Q: The target is tungsten formylmethanofuran dehydrogenase from Sphingobacterium, possibly just one domain of it, and the binder is a 72-residue helical minibinder.

Target: MKKLQYNIDIIAPKELVADQMIGKETYPKWTTPFSPTSDFEGGWNKGNKIKFTSLDEHGKKHGVLAEIVEHIPHQFITMHHYGYLHGDQEITEGPELAGWENSFENYYFEEKEGVTTVRVEVTDDGEHSEHMNEIWPKALEKLKAMCEG

Starting binder: SIEKEIEELKERLKEAMREIFKDNPEALALAIEIIEKFFKNGPSPETAMYSEKELIEIVKWLAEKRLKRLNQ

Backbone model:
Amino acid sequence: MKKLQYNIDIIAPKELVADQMIGKETYPKWTTPFSPTSDFEGGWNKGNKIKFTSLDEHGKKHGVLAEIVEHIPHQFITMHHYGYLHGDQEITEGPELAGWENSFENYYFEEKEGVTTVRVEVTDDGEHSEHMNEIWPKALEKLKAMCEG
Amino acid sequence: SIEKEIEELKERLKEAMREIFKDNPEALALAIEIIEKFFKNGPSPETAMYSEKELIEIVKWLAEKRLKRLNQ
């Protein structure tokens, strides 16, 4: 297991940046490099369940299920990926989920002199880093553009 | 079963790669390796939100990038 890290400096207050990153209306806008229909269903409070979703060309939903393990407003969010959508079913156990117990995604926000550094950490099983290294910087650049305006 | 459906998805992805890389066996071999690793235990958090069409494009892109790197 490997932890991938991405960061970007955004000239905006951390409260604005964090709200834009997890906002219901803004999340789909900055995450388009992952999928043009990227969205979420659920909440970001500690203990909430949240689904990160996309739609295929037939309107069928695909997604990953997460639990918000900790949320310190405008400072830190950590979530644990625990399952996925398979048709109408939520798959949360079984041998195909081996290794998911170690899968976390963390967001950090730190502001200095009007500049917020966003740091993202994602657990990788060693097989997805090339894809993630292509996409995360593009998504974070969209977040930056959206926050700066 | 879920396991059967995952194996069928893997085979459909490989079939798409055989067509895309029909004249490029090195790229095809890389693409097959990527698919096997992406789904070694089933879907992963990094791929679970993607459609089959999106997965085809991701695998194609990765195979081409790795081939280019190997030929440098």
């Amino acid at each position: 297991m490997k932890k991938l890290q991405y960061n970007i400096d955004i000239i905006a207050p951390k409260e604005l940046v964090a709200d834009q990153m997890i906002g219901k209306e803004t999340y789909p806008k900055w995450t388009t490099p992952f999928s043009p229909t990227s969205d979420f269903e659920g909440g970001w409070n500690k203990g909430n369940k949240i689904k990160f979703t996309s739609l295929d060309e037939h309107g069928k939903k695909h997604g990953v299920l997460a639990e918000i393990v900790e949320h310190i407003p405008h400072q830190f969010i950590t979530m644990h990926h625990y399952g996925y959508l398979h048709g109408d079913q939520e798959i949360t156990e079984g041998p195909e989920l081996a290794g998911w117990e170690n899968s976390f995604e963390n967001y950090y926000f730190e502001e200095k002199e009007g500049v917020t550094t966003v740091r993202v950490e994602v657990t990788d099983d060693g097989e997805h880093s090339e894809h993630m290294n292509e996409i995360w910087p593009k998504a974070l650049e969209k977040l930056k553009a959206m926050c700066e305006g | 079963s879920i396991e059967k459906e995952i194996e069928e998805l893997k085979e459909r992805l490989k079939e798409a790669m055989r067509e895309i890389f029909k004249d490029n066996p090195e790229a095809l071999a890389l693409a097959i390796e990527i698919i096997e690793k992406f789904f070694k235990n089933g879907p992963s958090p990094e791929t679970a939100m993607y459609s089959e069409k999106e997965l085809i494009e991701i695998v194609k892109w990765l195979a081409e990038k790795r081939l280019k790197r190997l030929n440098q």

What is the site like?

A: It combines aromatic and nonpolar target residues, such as F34, Y84, W100 and M132, with histidines, including H128 and H131, and acidic residues, including E96, D124, E127 and E130. Every structure and binding effect described here is computed, not measured, however plausible it seems.

Q: What happens when the binder takes E5D, S44A and A48L together?

A: That design is predicted to bind worse than its parent, meaning the best design so far, here the starting one. Binder D5 keeps the hydrogen bond to target H86, but A44 lacks the hydroxyl that bonded to target H128. In helix 3, L48 lies against target Y84 and W100 while losing a backbone hydrogen bond to G63. Either lost bond could matter, and none of the substitutions is kept.

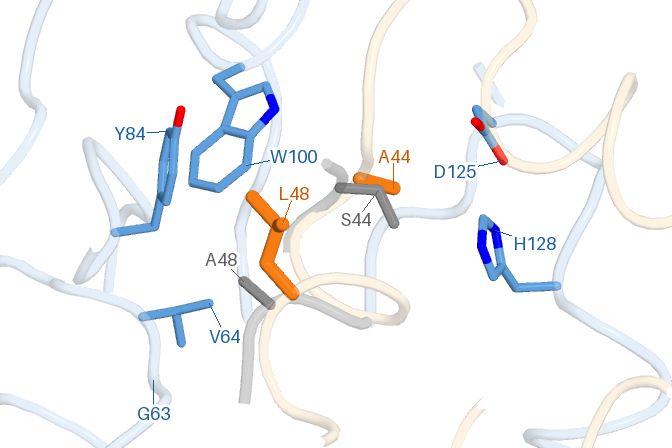
Binder A48L and S44A near target G63, Y84, W100 and H128, with old side chains gray, new ones orange and target residues blue. These views use one predicted model apiece and draw its polar contacts as dashes; the text follows the consensus of the predictions, so the two can differ.

Q: What about R69K, in helix 4?

A: Predicted binding is about the same, so the parent stays. Lysine, like arginine, forms a salt bridge with target E130, and either positive side chain seems to serve.

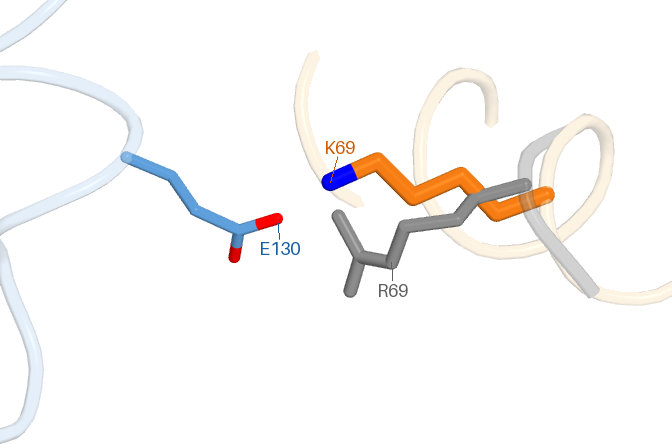
Binder R69K beside target E130.

Q: And M49G, in helix 3?

A: It is predicted to bind far worse. The parent's M49 has a backbone hydrogen bond with target S54, whereas the glycine design cannot be placed reliably on the target. Losing a large nonpolar side chain and loosening the helix are possible causes, but there are no new contacts to judge by.

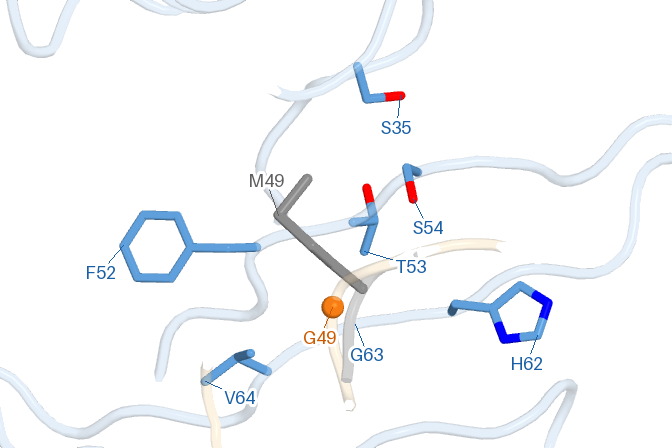
Binder M49G among target F52, S54, H62 and V64.

Q: What does Y50F do in the loop that follows?

A: This design is predicted to bind better and becomes the parent. Tyrosine hydrogen-bonds to target H131, while phenylalanine rests against H131 and M132, which suggests that this spot prefers a plain nonpolar ring. Nearby contacts shift too: binder S44 trades target H128 for D125, and binder A48 meets target W100 but loses its backbone bond to G63.

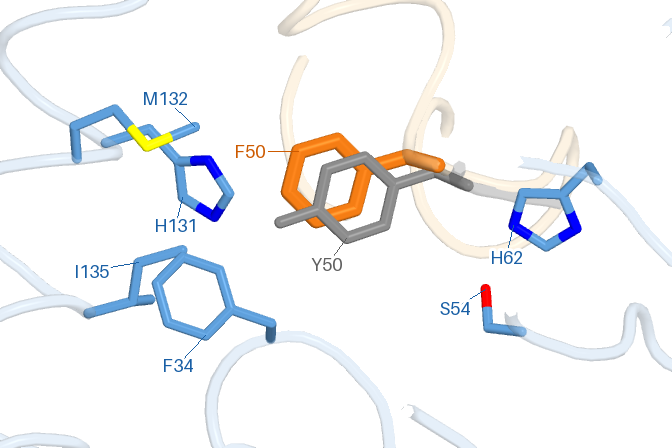
Binder Y50F with target F34, H131, M132 and I135.

Q: With F50 in place, how does P43I fare?

A: It is predicted to bind better, so I43 is carried forward too. In the loop before helix 3, isoleucine keeps proline's contact with target Y84 and backbone hydrogen bond to W100, and adds both packing and a backbone-to-backbone bond with target E96. Proline has no backbone NH to donate, so freeing that group may explain the gain.

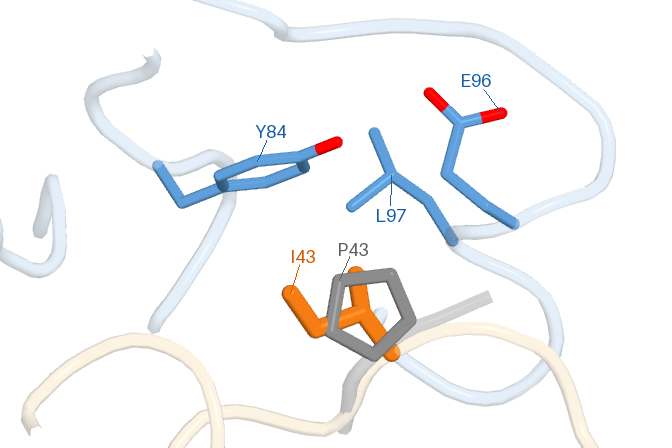
Binder P43I beside target Y84, E96 and L97.

Q: And N41Y, in the same loop?

A: The design is predicted to bind worse, and N41 stays. Asparagine only grazes target P95, E96 and A98, while tyrosine settles against D125. An aromatic ring may be a poor neighbor for that carboxylate, though the contacts do not clearly explain the loss.

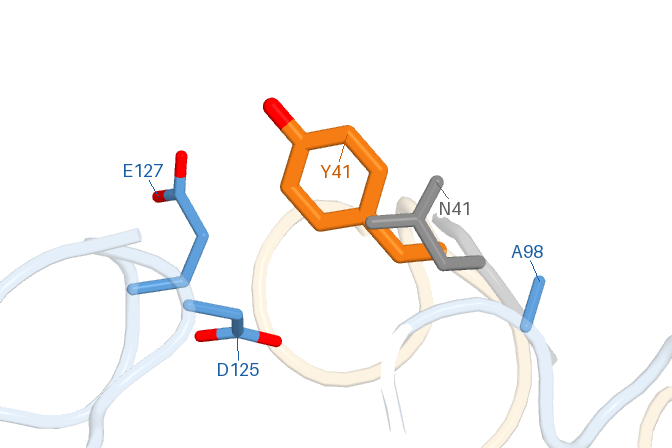
Binder N41Y near target A98, D125 and E127.

Q: What comes of combining K37Y, E46H and K65H?

A: Together they give a design predicted to bind far worse. In helix 2, Y37 still touches target E127 but offers it no positive charge. In helix 3, H46 stays against target H128 and M132 without placing an acid near D124, and position 65 in helix 4 remains marginal. Binder K40 loses its salt bridge to target E127, and S44 loses its bond to target H128, which the current parent had regained. No single substitution can be blamed.

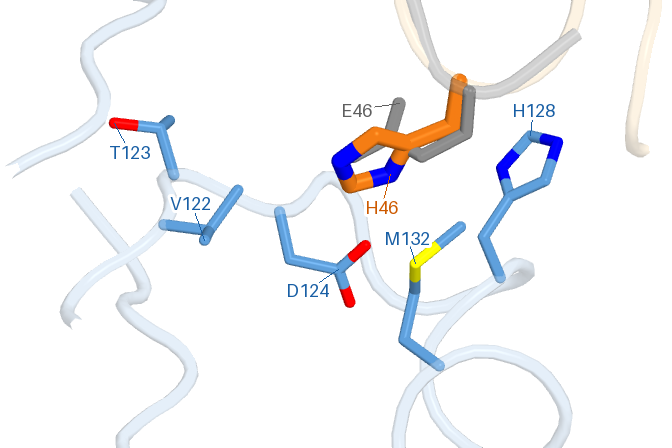
Binder E46H among target V122, D124, H128 and M132.

Q: What about K40A alone?

A: Predicted binding is essentially unchanged, and the parent keeps K40. Alanine gives up this loop residue's packing and salt bridge with target E127 and finds no lasting partner, so that bridge appears dispensable.

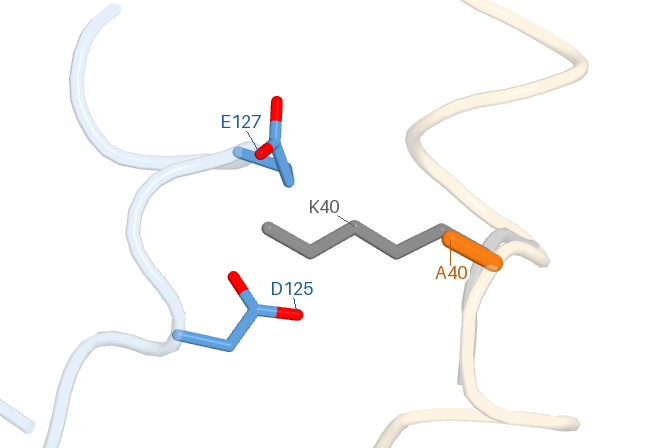
Binder K40A near target D125 and E127.

Q: How does R66Y, in helix 4, compare with the parent?

A: It is predicted to bind worse. Tyrosine still leans on target E130 but cannot replace arginine's salt bridge, and the bond from binder S44 to target H128 also disappears. Charge pairing probably matters more here than at position 40.

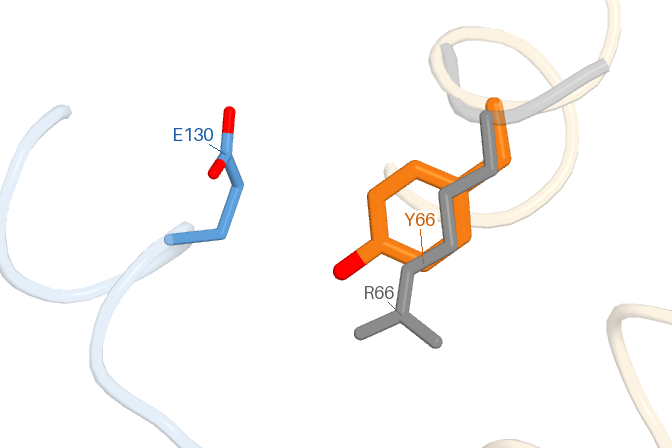
Binder R66Y beside target E130.

Q: And R69E?

A: With this charge reversed, the design is predicted to bind worse. A salt bridge with target E130 gives way to neighboring negative charges, which likely repel.

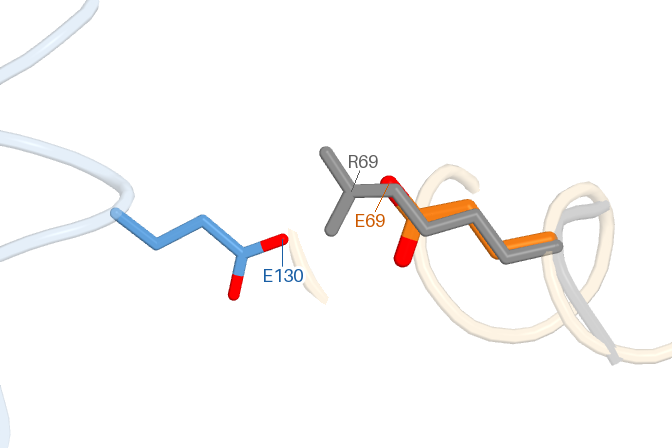
Binder R69E beside target E130.

Q: What if I43L, E46F and W61F come together?

A: That design is predicted to bind far worse. Binder L43 keeps target Y84 and the backbone bond to E96, but not the bond to W100. F46 spreads beyond target H128 and M132 to W100, V122, T123 and D124, while F61 in helix 4 touches target E134 as tryptophan did. Binder S44 again loses its bond to H128. The ring at 46 may crowd the site, although its effect is not isolated.

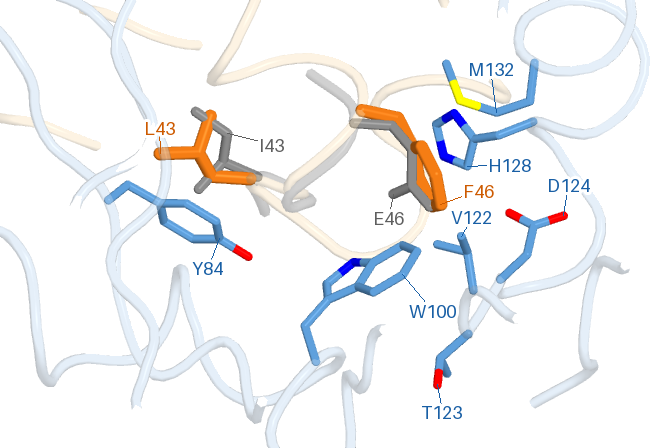
Binder E46F and I43L with target Y84, W100, V122, H128 and M132.

Q: And I43L and E46F with M49L instead?

A: This too is predicted to bind far worse. Here L43 retains isoleucine's contacts, and F46 lies against target V122, H128 and M132. L49 keeps the backbone bond to target S54 but moves from F34 to F52, and binder S44 once more lets go of target H128. Suspicion falls on the shared pair of substitutions, without singling out either or clearing M49L.

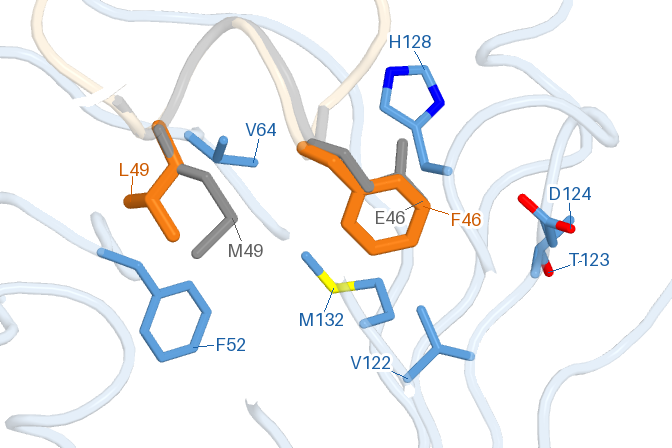
Binder E46F and M49L with target F52, V64, V122, H128 and M132.

Q: What does I58R do in helix 4?

A: The result is predicted to bind far worse. Isoleucine sits against target H131, whereas arginine reaches to the backbone of target P33 and F34, and binder M49 shifts from F34 to F52 and V64. The new hydrogen bonds apparently cannot make up for the disturbed nonpolar packing.

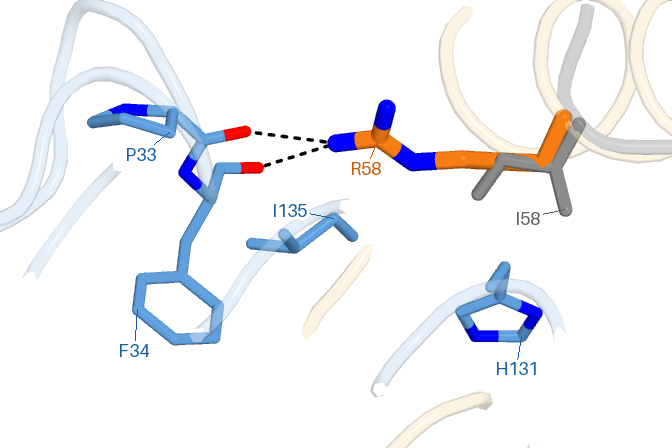
Binder I58R among target P33, F34, H131 and I135.

Q: And I58L at the same position?

A: With leucine the design is predicted to bind worse, so I58 stays. Both isomers touch target H131, and the contacts do not explain the difference. Isoleucine's branching may simply fit more closely.

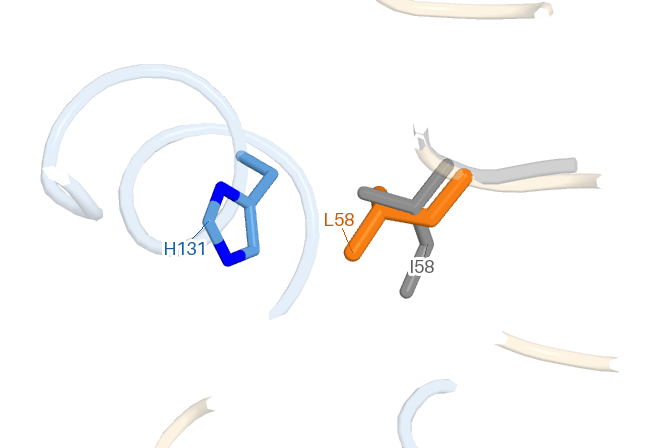
Binder I58L beside target H131.

Q: What about S44T, just before helix 3?

A: It is predicted to bind far worse. Serine hydrogen-bonds to target H128, but no dependable arrangement of the complex emerges with threonine. Since the hydroxyl remains, the added methyl group may be hard to accommodate, though that is conjecture.

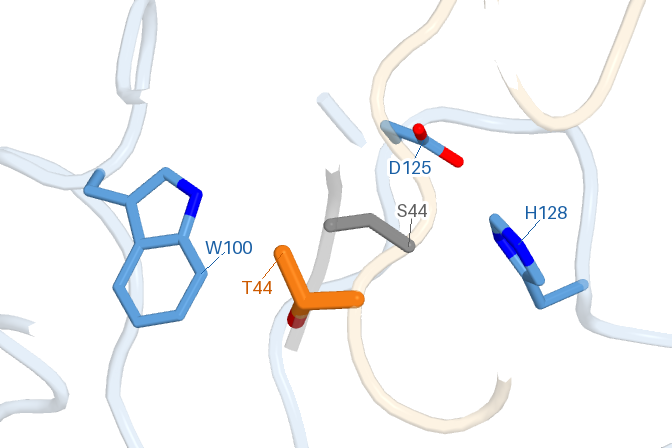
Binder S44T, laid onto the parent's pose, near target W100, D125 and H128.

Q: How do K37R, E46I and R69Y fare together?

A: This design is predicted to bind better, and all three are kept. R37 adds a salt bridge to its contact with target E127. I46 nestles against target D124, H128 and M132, removing the negative charge that glutamate held near D124. Y69 loses the salt bridge to target E130 and has no stable partner. Positions 37 and 46 are plausible sources of the gain, but the contributions cannot be separated.

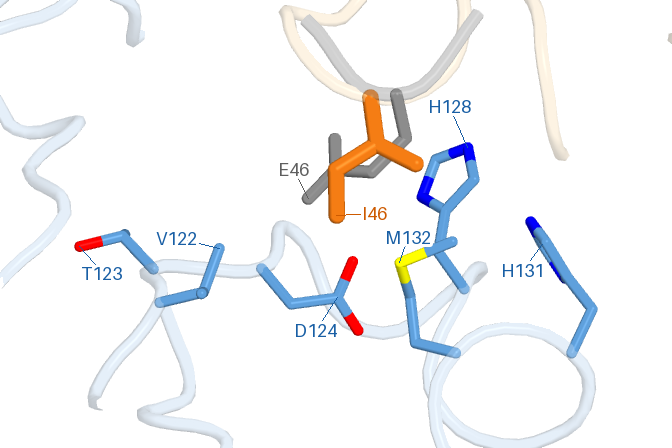
Binder E46I among target V122, D124, H128, H131 and M132.

Q: Which design is best overall?

A: The one carrying K37R, P43I, E46I, Y50F and R69Y. It is predicted to bind far better than the start, with a confidently modelled interface.

Final binder: SIEKEIEELKERLKEAMREIFKDNPEALALAIEIIERFFKNGISPITAMFSEKELIEIVKWLAEKRLKYLNQ

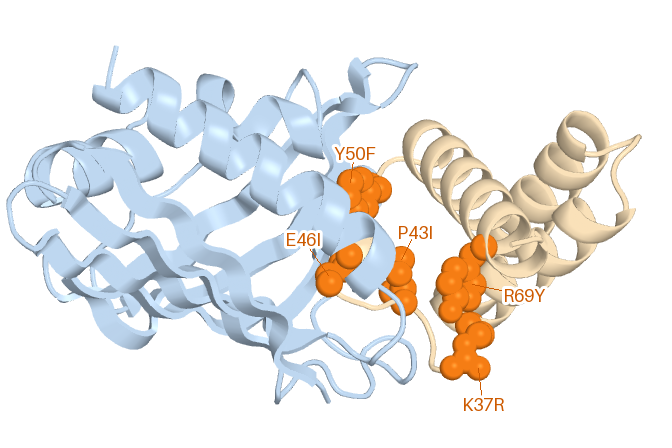
The whole final complex, with the target pale blue, the binder pale orange and side chains that differ from the start as orange spheres.

Q: So what does this target want from a binder?

A: The predictions favor a closely fitting, largely nonpolar stretch from binder positions 43 to 50. The clearest gains come from isoleucine at 43, against target Y84 and E96, and phenylalanine at 50, which ends up among target F34, M132 and I135. They also favor keeping a small serine at 44 for target H128, methionine at 49 near target F34, isoleucine at 58 against target H131, and arginine at 66 for target E130. Arginine at 37 and isoleucine at 46 have support only as part of a combination, while the salt bridges from 40 and 69 seem optional.

The predictions argue against glycine at 49, threonine at 44, arginine or leucine at 58, tyrosine at 41 or 66, and an acid at 69 facing target E130. Rings at 46 also look risky, although they appear only alongside other substitutions.